# Reading the interface between a minibinder and an MmcQ/YjbR protein

A tryptophan in a loop is the most distinctive residue of this site, which also includes a tyrosine-bearing loop and several strands. The target is a bacterial MmcQ/YjbR family DNA-binding protein, and the binder is a helical design of 94 residues.

Target sequence: MARSSPLNEMRRICLALPEATETMTWGQPHFRVRGKIFAGFGDHGGTESIGFKLEREHADAAIQDPRFTRAPYVGQHGWISMDVKGVRDWGEVRALVLESYRLIAPKALWAVVQGKAPAGDKTPPRRKPRPRSGAARSRSRSGATRR

Starting binder: QGKPYKEMTPKERIKASLKLMKSAEKLFKKYPNIYSKKLKEKEEALVHAYVDFIPGYGGRKANGGKSTPETDKAYDDFLKAFKEFVKQLKKENQ

The predicted pose of the binder on its target:
């Protein structure tokens, strides 16, 4: 199986969020909620980066790590970027994107992410059951998130 | 530059917006404790409109500064947000 590209990983993370859309700005993908950018992906002469907004104190701590840099002019407002080559765990990226979405999205949409309001009255199952059906297997779990 | 926006090349628009944002950055630093709710809202709107126009992570160099209808609208929104911020700032300091 071919490994998913970093852009495809960003799409998977960002577009799973309520009302997230992808647009092109200056030829680079950006992810928006209600028209506002909350994350982006850039390729700069072969150097790929991702961008998002963090709480100011968190952004200040994050830039101590050389994988992160402040965005020009708006870095003091928490906008930073991360070098894609420094991504060791896409779960870390997901957490950062989720913080950005929380800061930018309307409260009603953030409530959906937290499980406090429905996403249009429908929430898909979080995981597929793993069907290993045999007589000895627990069939009482066949409709559940586990199986 | 004294040119009307619609007569600017994409490069000139980017340069003009960078000048404006540098000016706004000086104002943010001069007034680090902007505590009026209305002024704070205008500041956040300005910051986001700037990001929407020139994202700080690699975006502007990818297409050589060429504009699209989407970036033209983003630039107009940025100019409007800048004017609203400055207007509110002046109102609160008079």
């Amino acid at each position: 199986m071919a490994r998913s590209s970093p852009l495809n990983e960003m799409r998977r993370i960002c577009l799973a969020l309520p009302e997230a859309t992808e647009t092109m700005t200056w030829g680079q993908p950006h992810f928006r909620v209600r028209g506002k950018i909350f994350a982006g992906f850039g390729d700069h002469g072969g150097t790929e980066s991702i961008g998002f907004k963090l709480e100011r104190e968190h952004a200040d701590a994050a830039i101590q790590d050389p994988r992160f840099t402040r965005a020009p002019y708006v870095g003091q407002h928490g906008w930073i970027s991360m070098d894609v080559k420094g991504v060791r765990d896409w779960g870390e990226v997901r957490a950062l994107v989720l913080e950005s979405y929380r800061l930018i999205a309307p409260k009603a949409l953030w409530a959906v992410v937290q499980g406090k309001a429905p996403a249009g009255d429908k929430t898909p199952p979080r995981r597929k059951p793993r069907p290993r059906s045999g007589a000895a297997r627990s069939r009482s779990r066949s409709g559940a998130t586990r199986r | 530059q004294g040119k009307p926006y619609k007569e600017m090349t994409p490069k000139e628009r980017i340069k003009a917006s960078l000048k404006l944002m540098k000016s706004a950055e000086k104002l943010f630093k001069k007034y680090p404790n902007i505590y009026s709710k209305k002024l704070k809202e205008k500041e956040e709107a300005l910051v986001h409109a700037y990001v929407d126009f020139i994202p700080g992570y690699g975006g502007r160099k990818a297409n050589g500064g060429k504009s699209t209808p989407e970036t033209d609208k983003a630039y107009d929104d940025f100019l409007k947000a800048f004017k609203e911020f400055v207007k509110q700032l002046k109102k609160e300091n008079q």

All structures and effects here come from comparing computed models of the complex, so none is a measurement.

At the start, binder helix 1 lies against target Y73 and H77. Helix 2 runs from target H77 and V74 across I37 and W79 to W26, which helix 3 also reaches. Every mutation is in the binder, and each variant is compared with the parent sequence, meaning the best design up to that point.

## Around the target's W26 loop

R60M, in helix 2, is predicted to bind far better and becomes the parent sequence. The arginine has no stable partner on the target, and the methionine only grazes target W26. The binder settles differently, however: its F28 gains target Y73 and V74 and its N33 hydrogen-bonds to target R56, while its I14 leaves target W26 and its L18 and M21 leave target Y73. The benefit may lie in this repositioning, since methionine's own contact explains little.

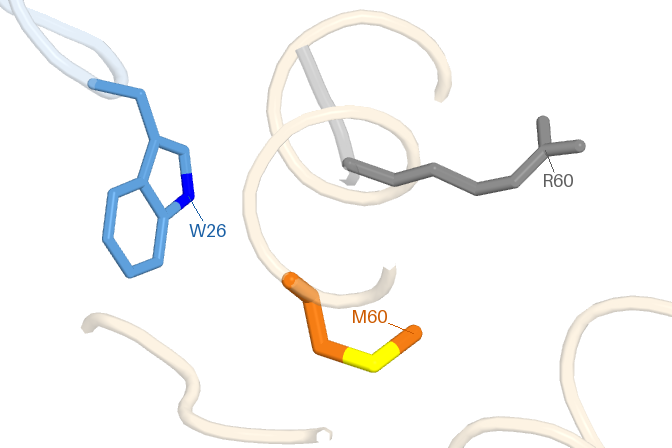
R60M near target W26, with the old binder overlaid on the new pose, the old side chain gray, the new one orange and target residues blue. Dashes in these pictures mark polar contacts in a single prediction; only those that persist from model to model count as bonds in the text.

S67N, in the loop before helix 3, is predicted to be strongly deleterious and is dropped. Both side chains merely brush target W26. The binder moves, and its E25 and F28 lose target Y73, with F28 also leaving target V74. Those distant losses may outweigh new contacts such as binder P10 against target W26.

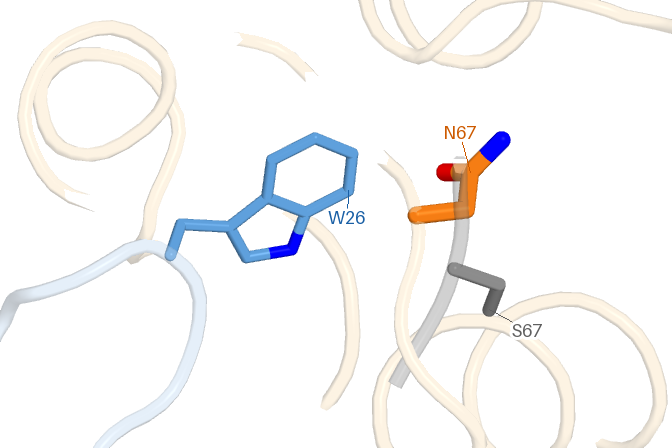
S67N beside target W26.

## The target's Y73 loop and the neighboring strands

With E25L in helix 1, the design is predicted to bind worse, so glutamate stays. Either residue rests against target Y73, but the binder shifts, separating its F28 from that ring and losing hydrogen bonds to target R56 and W26. A more hydrophobic side chain beside an aromatic ring is no automatic gain, and leucine's branched shape may fit poorly here.

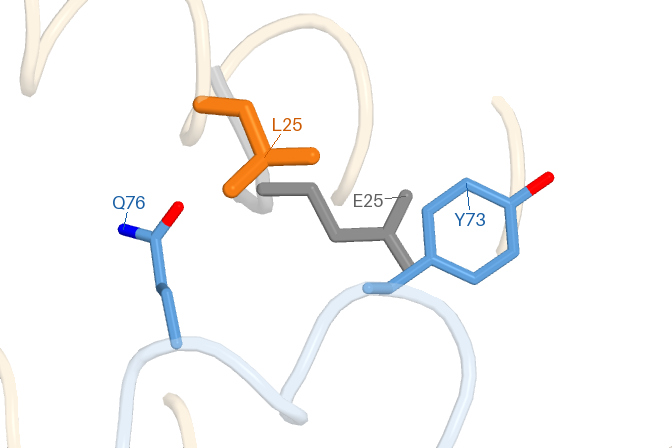
E25L with target Y73 and Q76, the old binder overlaid on the new pose.

V51T, in helix 2, is predicted to be deleterious and is not kept. Threonine is about the size of valine and still lies against target W79, but it replaces a methyl group with a hydroxyl. Burying that polar group beside the indole probably costs more than it returns. Binder N33 also loses its hydrogen bond to target R56.

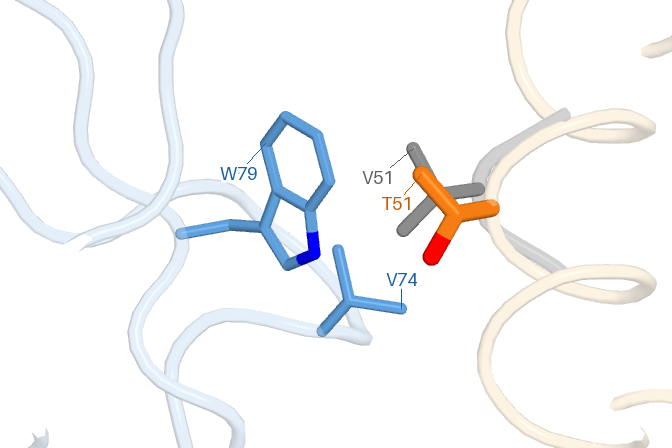
V51T with target V74 and W79.

The double mutation F28L+T71Y is predicted to bind far worse, leaving the parent sequence unchanged. In helix 1, phenylalanine reaches target Y73 and V74, whereas leucine finds no lasting contact. In helix 3, tyrosine leans on target W26, where threonine only skims target T25 and W26. The binder also moves, pulling its H48 off target W79. This variant alone cannot divide the blame.

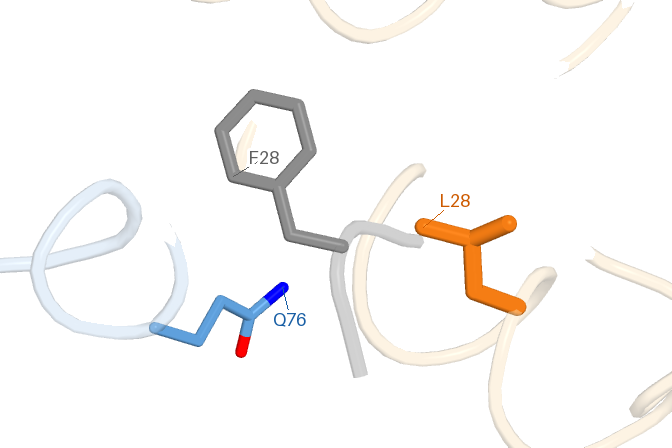
F28L near target Q76, the old binder overlaid on the new pose.

F28N by itself is predicted to bind worse and is set aside. Like leucine, asparagine fails to hold the target's Y73 loop, and the repositioned binder gives up hydrogen bonds to target R56, I37 and W26. Both replacements suggest that this position needs the reach and broad surface of an aromatic ring.

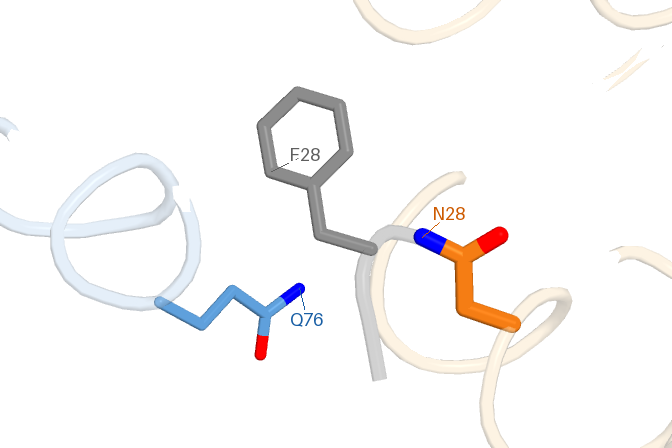
F28N near target Q76, the old binder overlaid on the new pose.

For P55S in helix 2, the prediction is strongly deleterious, and proline is retained. Proline sits against target T25 and H30. Serine keeps the histidine and adds a backbone hydrogen bond to it, but loses the threonine, while binder F28 comes away from target Y73 and V74. The rigid ring may help set the helix's placement, which an extra hydrogen bond would not replace.

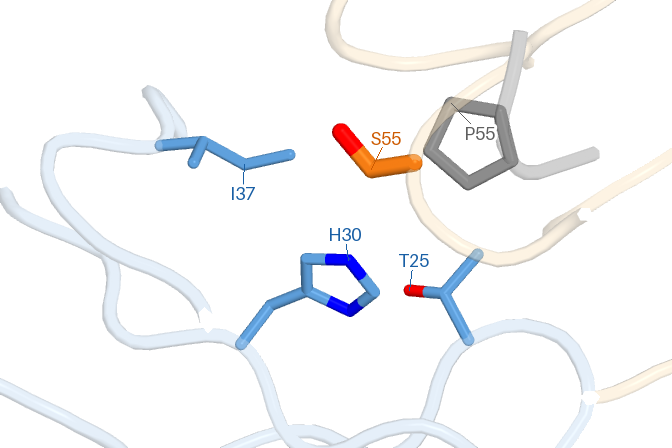
P55S among target T25, H30 and I37.

Taken alone, T71Y is predicted to be deleterious and is not carried forward. The tyrosine now makes only a glancing contact with target T25, while binder H48 loses target W79 and binder N33 loses target R56. The extra bulk may disturb the fit. The penalty is smaller than for F28L+T71Y, suggesting that both mutations contribute in that pair.

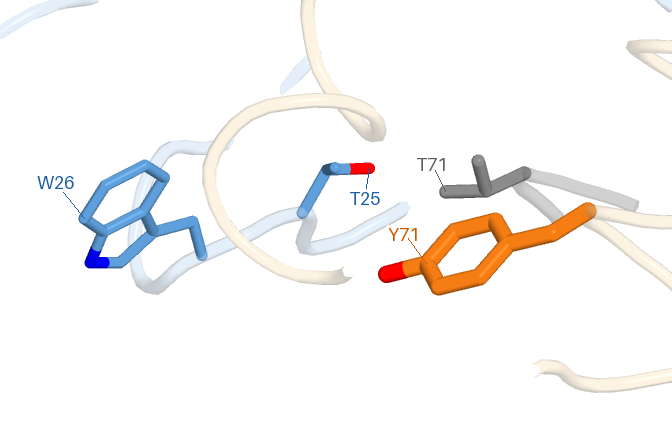
T71Y beside target T25 and W26.

## The acidic residues of binder helix 2

E43D is predicted to be neutral, so the parent sequence stands. Glutamate lies against target H77, and the shorter aspartate hydrogen-bonds to the same histidine. The charge is preserved, and one kind of contact seems to substitute for the other.

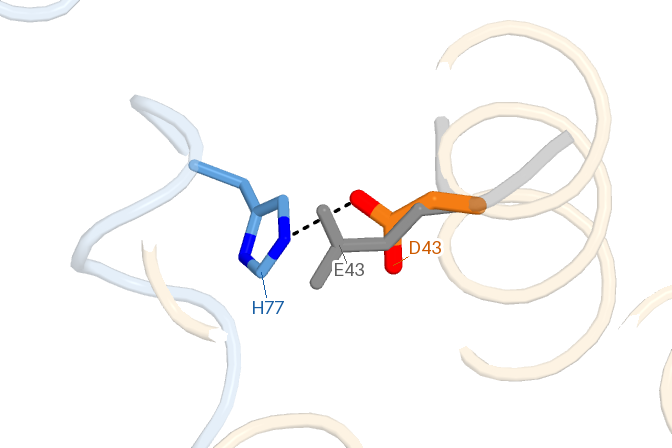
E43D next to target H77.

E44K+D52L is predicted to bind far worse and is discarded. In the parent sequence, binder E44 forms a salt bridge with target K53 and a hydrogen bond with target H77. Binder D52 pairs with target R32 and hydrogen-bonds to the backbone of target I37. The variant cannot be placed reliably, so its contacts are unknown. Putting lysine opposite lysine and removing arginine's partner are both plausible causes, but neither is tested separately.

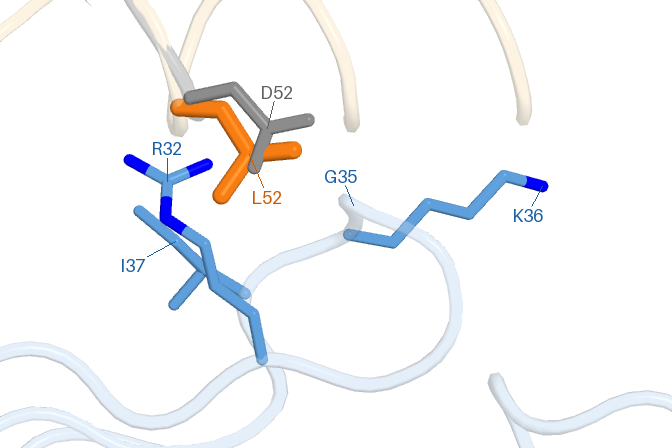
D52L with target R32, G35, K36 and I37, the variant overlaid on the earlier design's pose.

## The later turns of binder helix 2

G56E is predicted to bind better and joins R60M in the parent sequence. Glycine offers only a backbone hydrogen bond to target W26. Glutamate keeps it, hydrogen-bonds to the tryptophan through its side chain too, and rests against target T25. Binder T71 also gains a hydrogen bond to target W26, though binder D52 loses its bond to the backbone of target I37. A side chain here probably helps by filling space beside the threonine, and may also steady the helix.

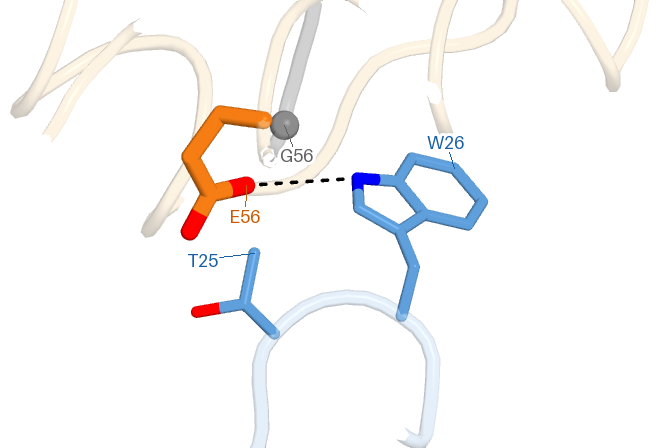
G56E with target T25 and W26, the old binder overlaid on the new pose.

Together, Y50L+G58R are predicted to be beneficial, and both enter the parent sequence. Leucine preserves tyrosine's contact with target V74, while arginine lies along target H44 and hydrogen-bonds to it, where glycine has no regular partner. Binder M21 regains target Y73, and binder F28 trades target V74 for Q76 and H77. The gain comes despite losing the salt bridge between binder E44 and target K53, and cannot be assigned to either mutation alone.

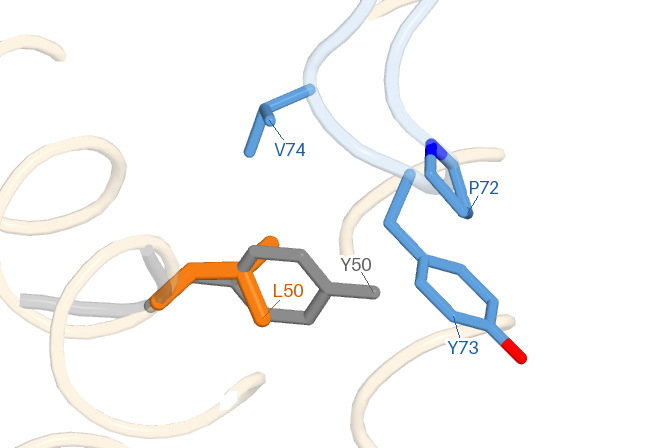
Y50L beside target P72, Y73 and V74.

R58Y is predicted to bind about as well as the parent sequence and is not adopted. Tyrosine gives up target H44 and only skims target P72 and Y73. The arginine's hydrogen bond therefore looks dispensable.

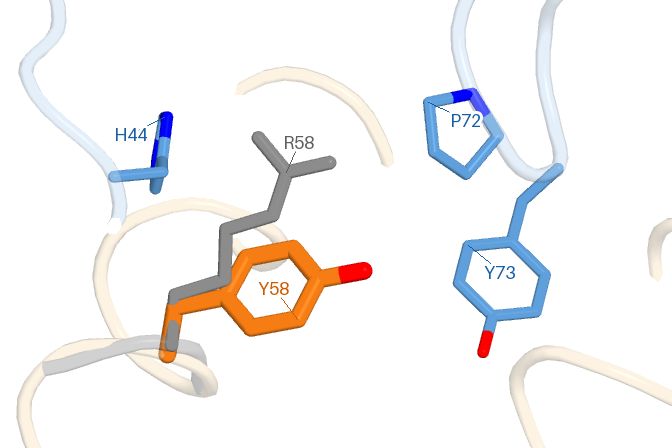
R58Y with target H44, P72 and Y73.

The prediction for R58K is also neutral, and arginine stays. Lysine keeps the positive charge but hardly reaches target H44. Since arginine, tyrosine and lysine fare alike, the earlier gain may come from Y50L, from simply replacing a flexible glycine in a helix, or from both.

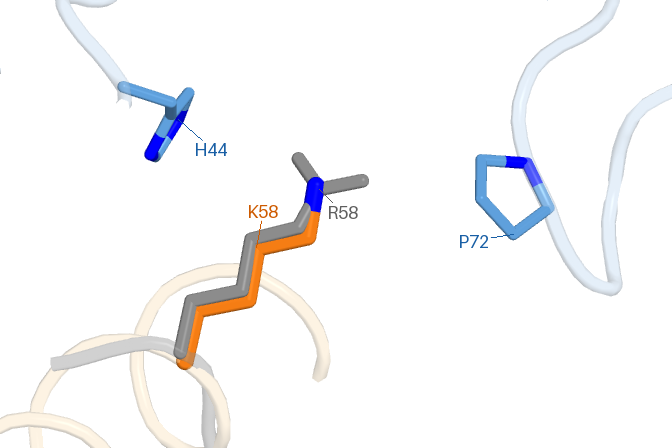
R58K near target H44 and P72.

## Side chains facing the target's loops

Back in helix 1, E25F is predicted to be neutral and is left out. Phenylalanine lies against target Y73, as glutamate does. The negative charge thus seems unnecessary, which fits a shape problem for E25L, although that variant has a different parent sequence.

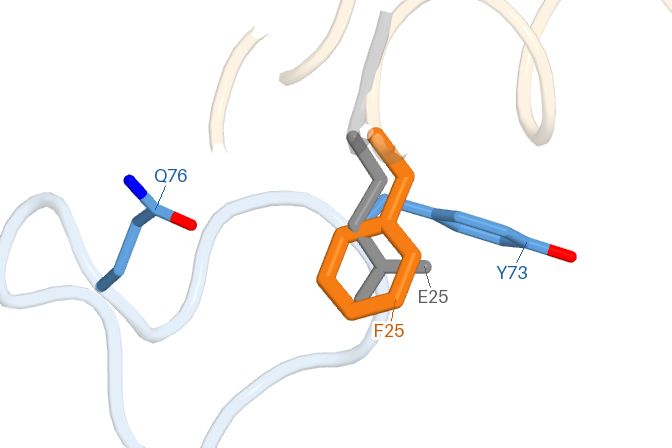
E25F beside target Y73 and Q76.

E56N leaves predicted binding about the same, so glutamate remains. Asparagine preserves the contact with target T25 and the backbone hydrogen bond to target W26, but lacks the side-chain bond. Meanwhile binder E70 gains a hydrogen bond to target T25. Either that compensates, or occupying this space matters more than the exact polar group.

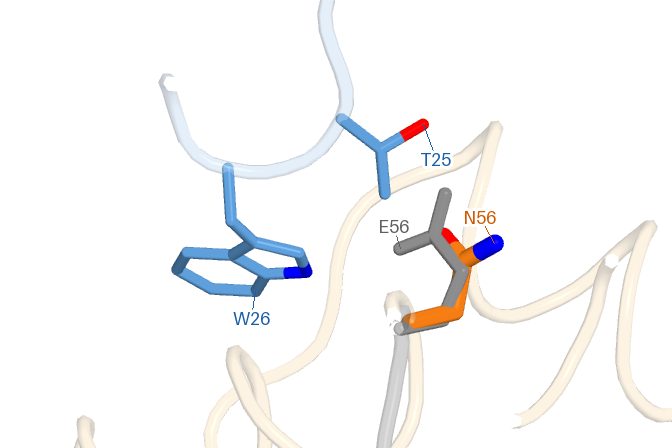
E56N with target T25 and W26.

In the loop after helix 1, P32E is predicted to be neutral and is not taken up. Proline's backbone hydrogen bond to target R56 gives way to faint contacts with target R56 and Q76. No salt bridge appears, a reminder that nearby opposite charges do not always pair.

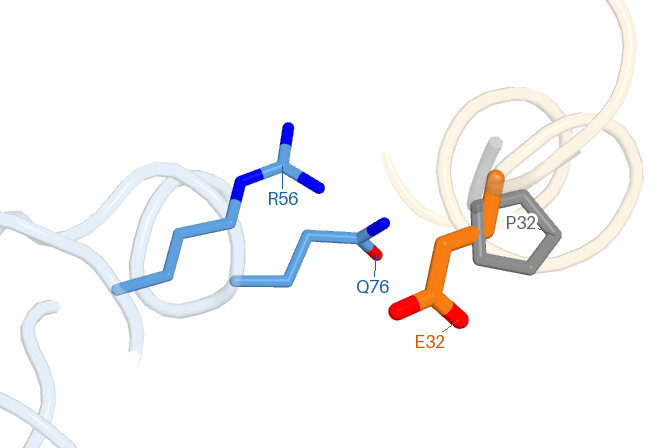
P32E near target R56 and Q76.

N63F, late in helix 2, is predicted to bind much like the parent sequence, which is kept. Both side chains rest on target W26. An aromatic partner for the tryptophan might be expected to help, and the contacts do not explain why it makes no difference.

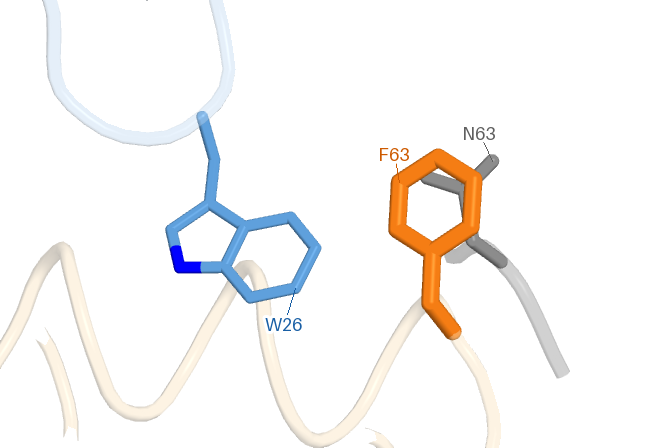
N63F beside target W26.

## The whole interface

The best design overall is R60M+G56E+Y50L+G58R. It is predicted to bind far better than the start, with a confidently modelled interface.

Final binder: QGKPYKEMTPKERIKASLKLMKSAEKLFKKYPNIYSKKLKEKEEALVHALVDFIPEYRGMKANGGKSTPETDKAYDDFLKAFKEFVKQLKKENQ

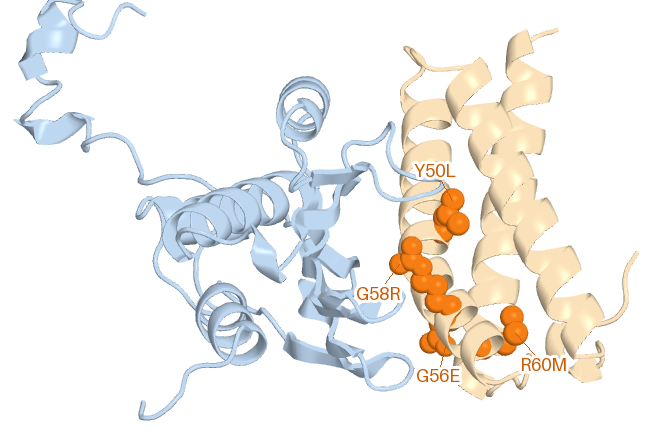
The final complex, with the target pale blue, the binder pale orange and the side chains that differ from the start as orange spheres.

The predictions favor a binder whose helix 2 carries most of the interface. That means a nonpolar V51 against target I37, V74 and W79, a proline at 55 against target T25 and H30, and probably an acid at 52 facing target R32. In helix 1, they favor an aromatic F28 reaching the target loop from Y73 to H77. Around target W26, they prefer methionine to arginine at binder position 60, and glutamate or asparagine to glycine at 56. Binder L50 against target V74 is favored in combination with a side chain at 58, where arginine, lysine and tyrosine serve similarly.

Binder positions 32, 43 and 63 tolerate the replacements tried, and 25 accepts phenylalanine. The predictions argue against leucine at 25, smaller side chains at 28, a hydroxyl at 51, serine at 55, asparagine at 67, tyrosine at 71, and the E44K+D52L pair. Many of these also disturb contacts far from the mutation, so the favored side chains are those that fit locally while leaving the binder seated against both the W26 and Y73 loops of the target.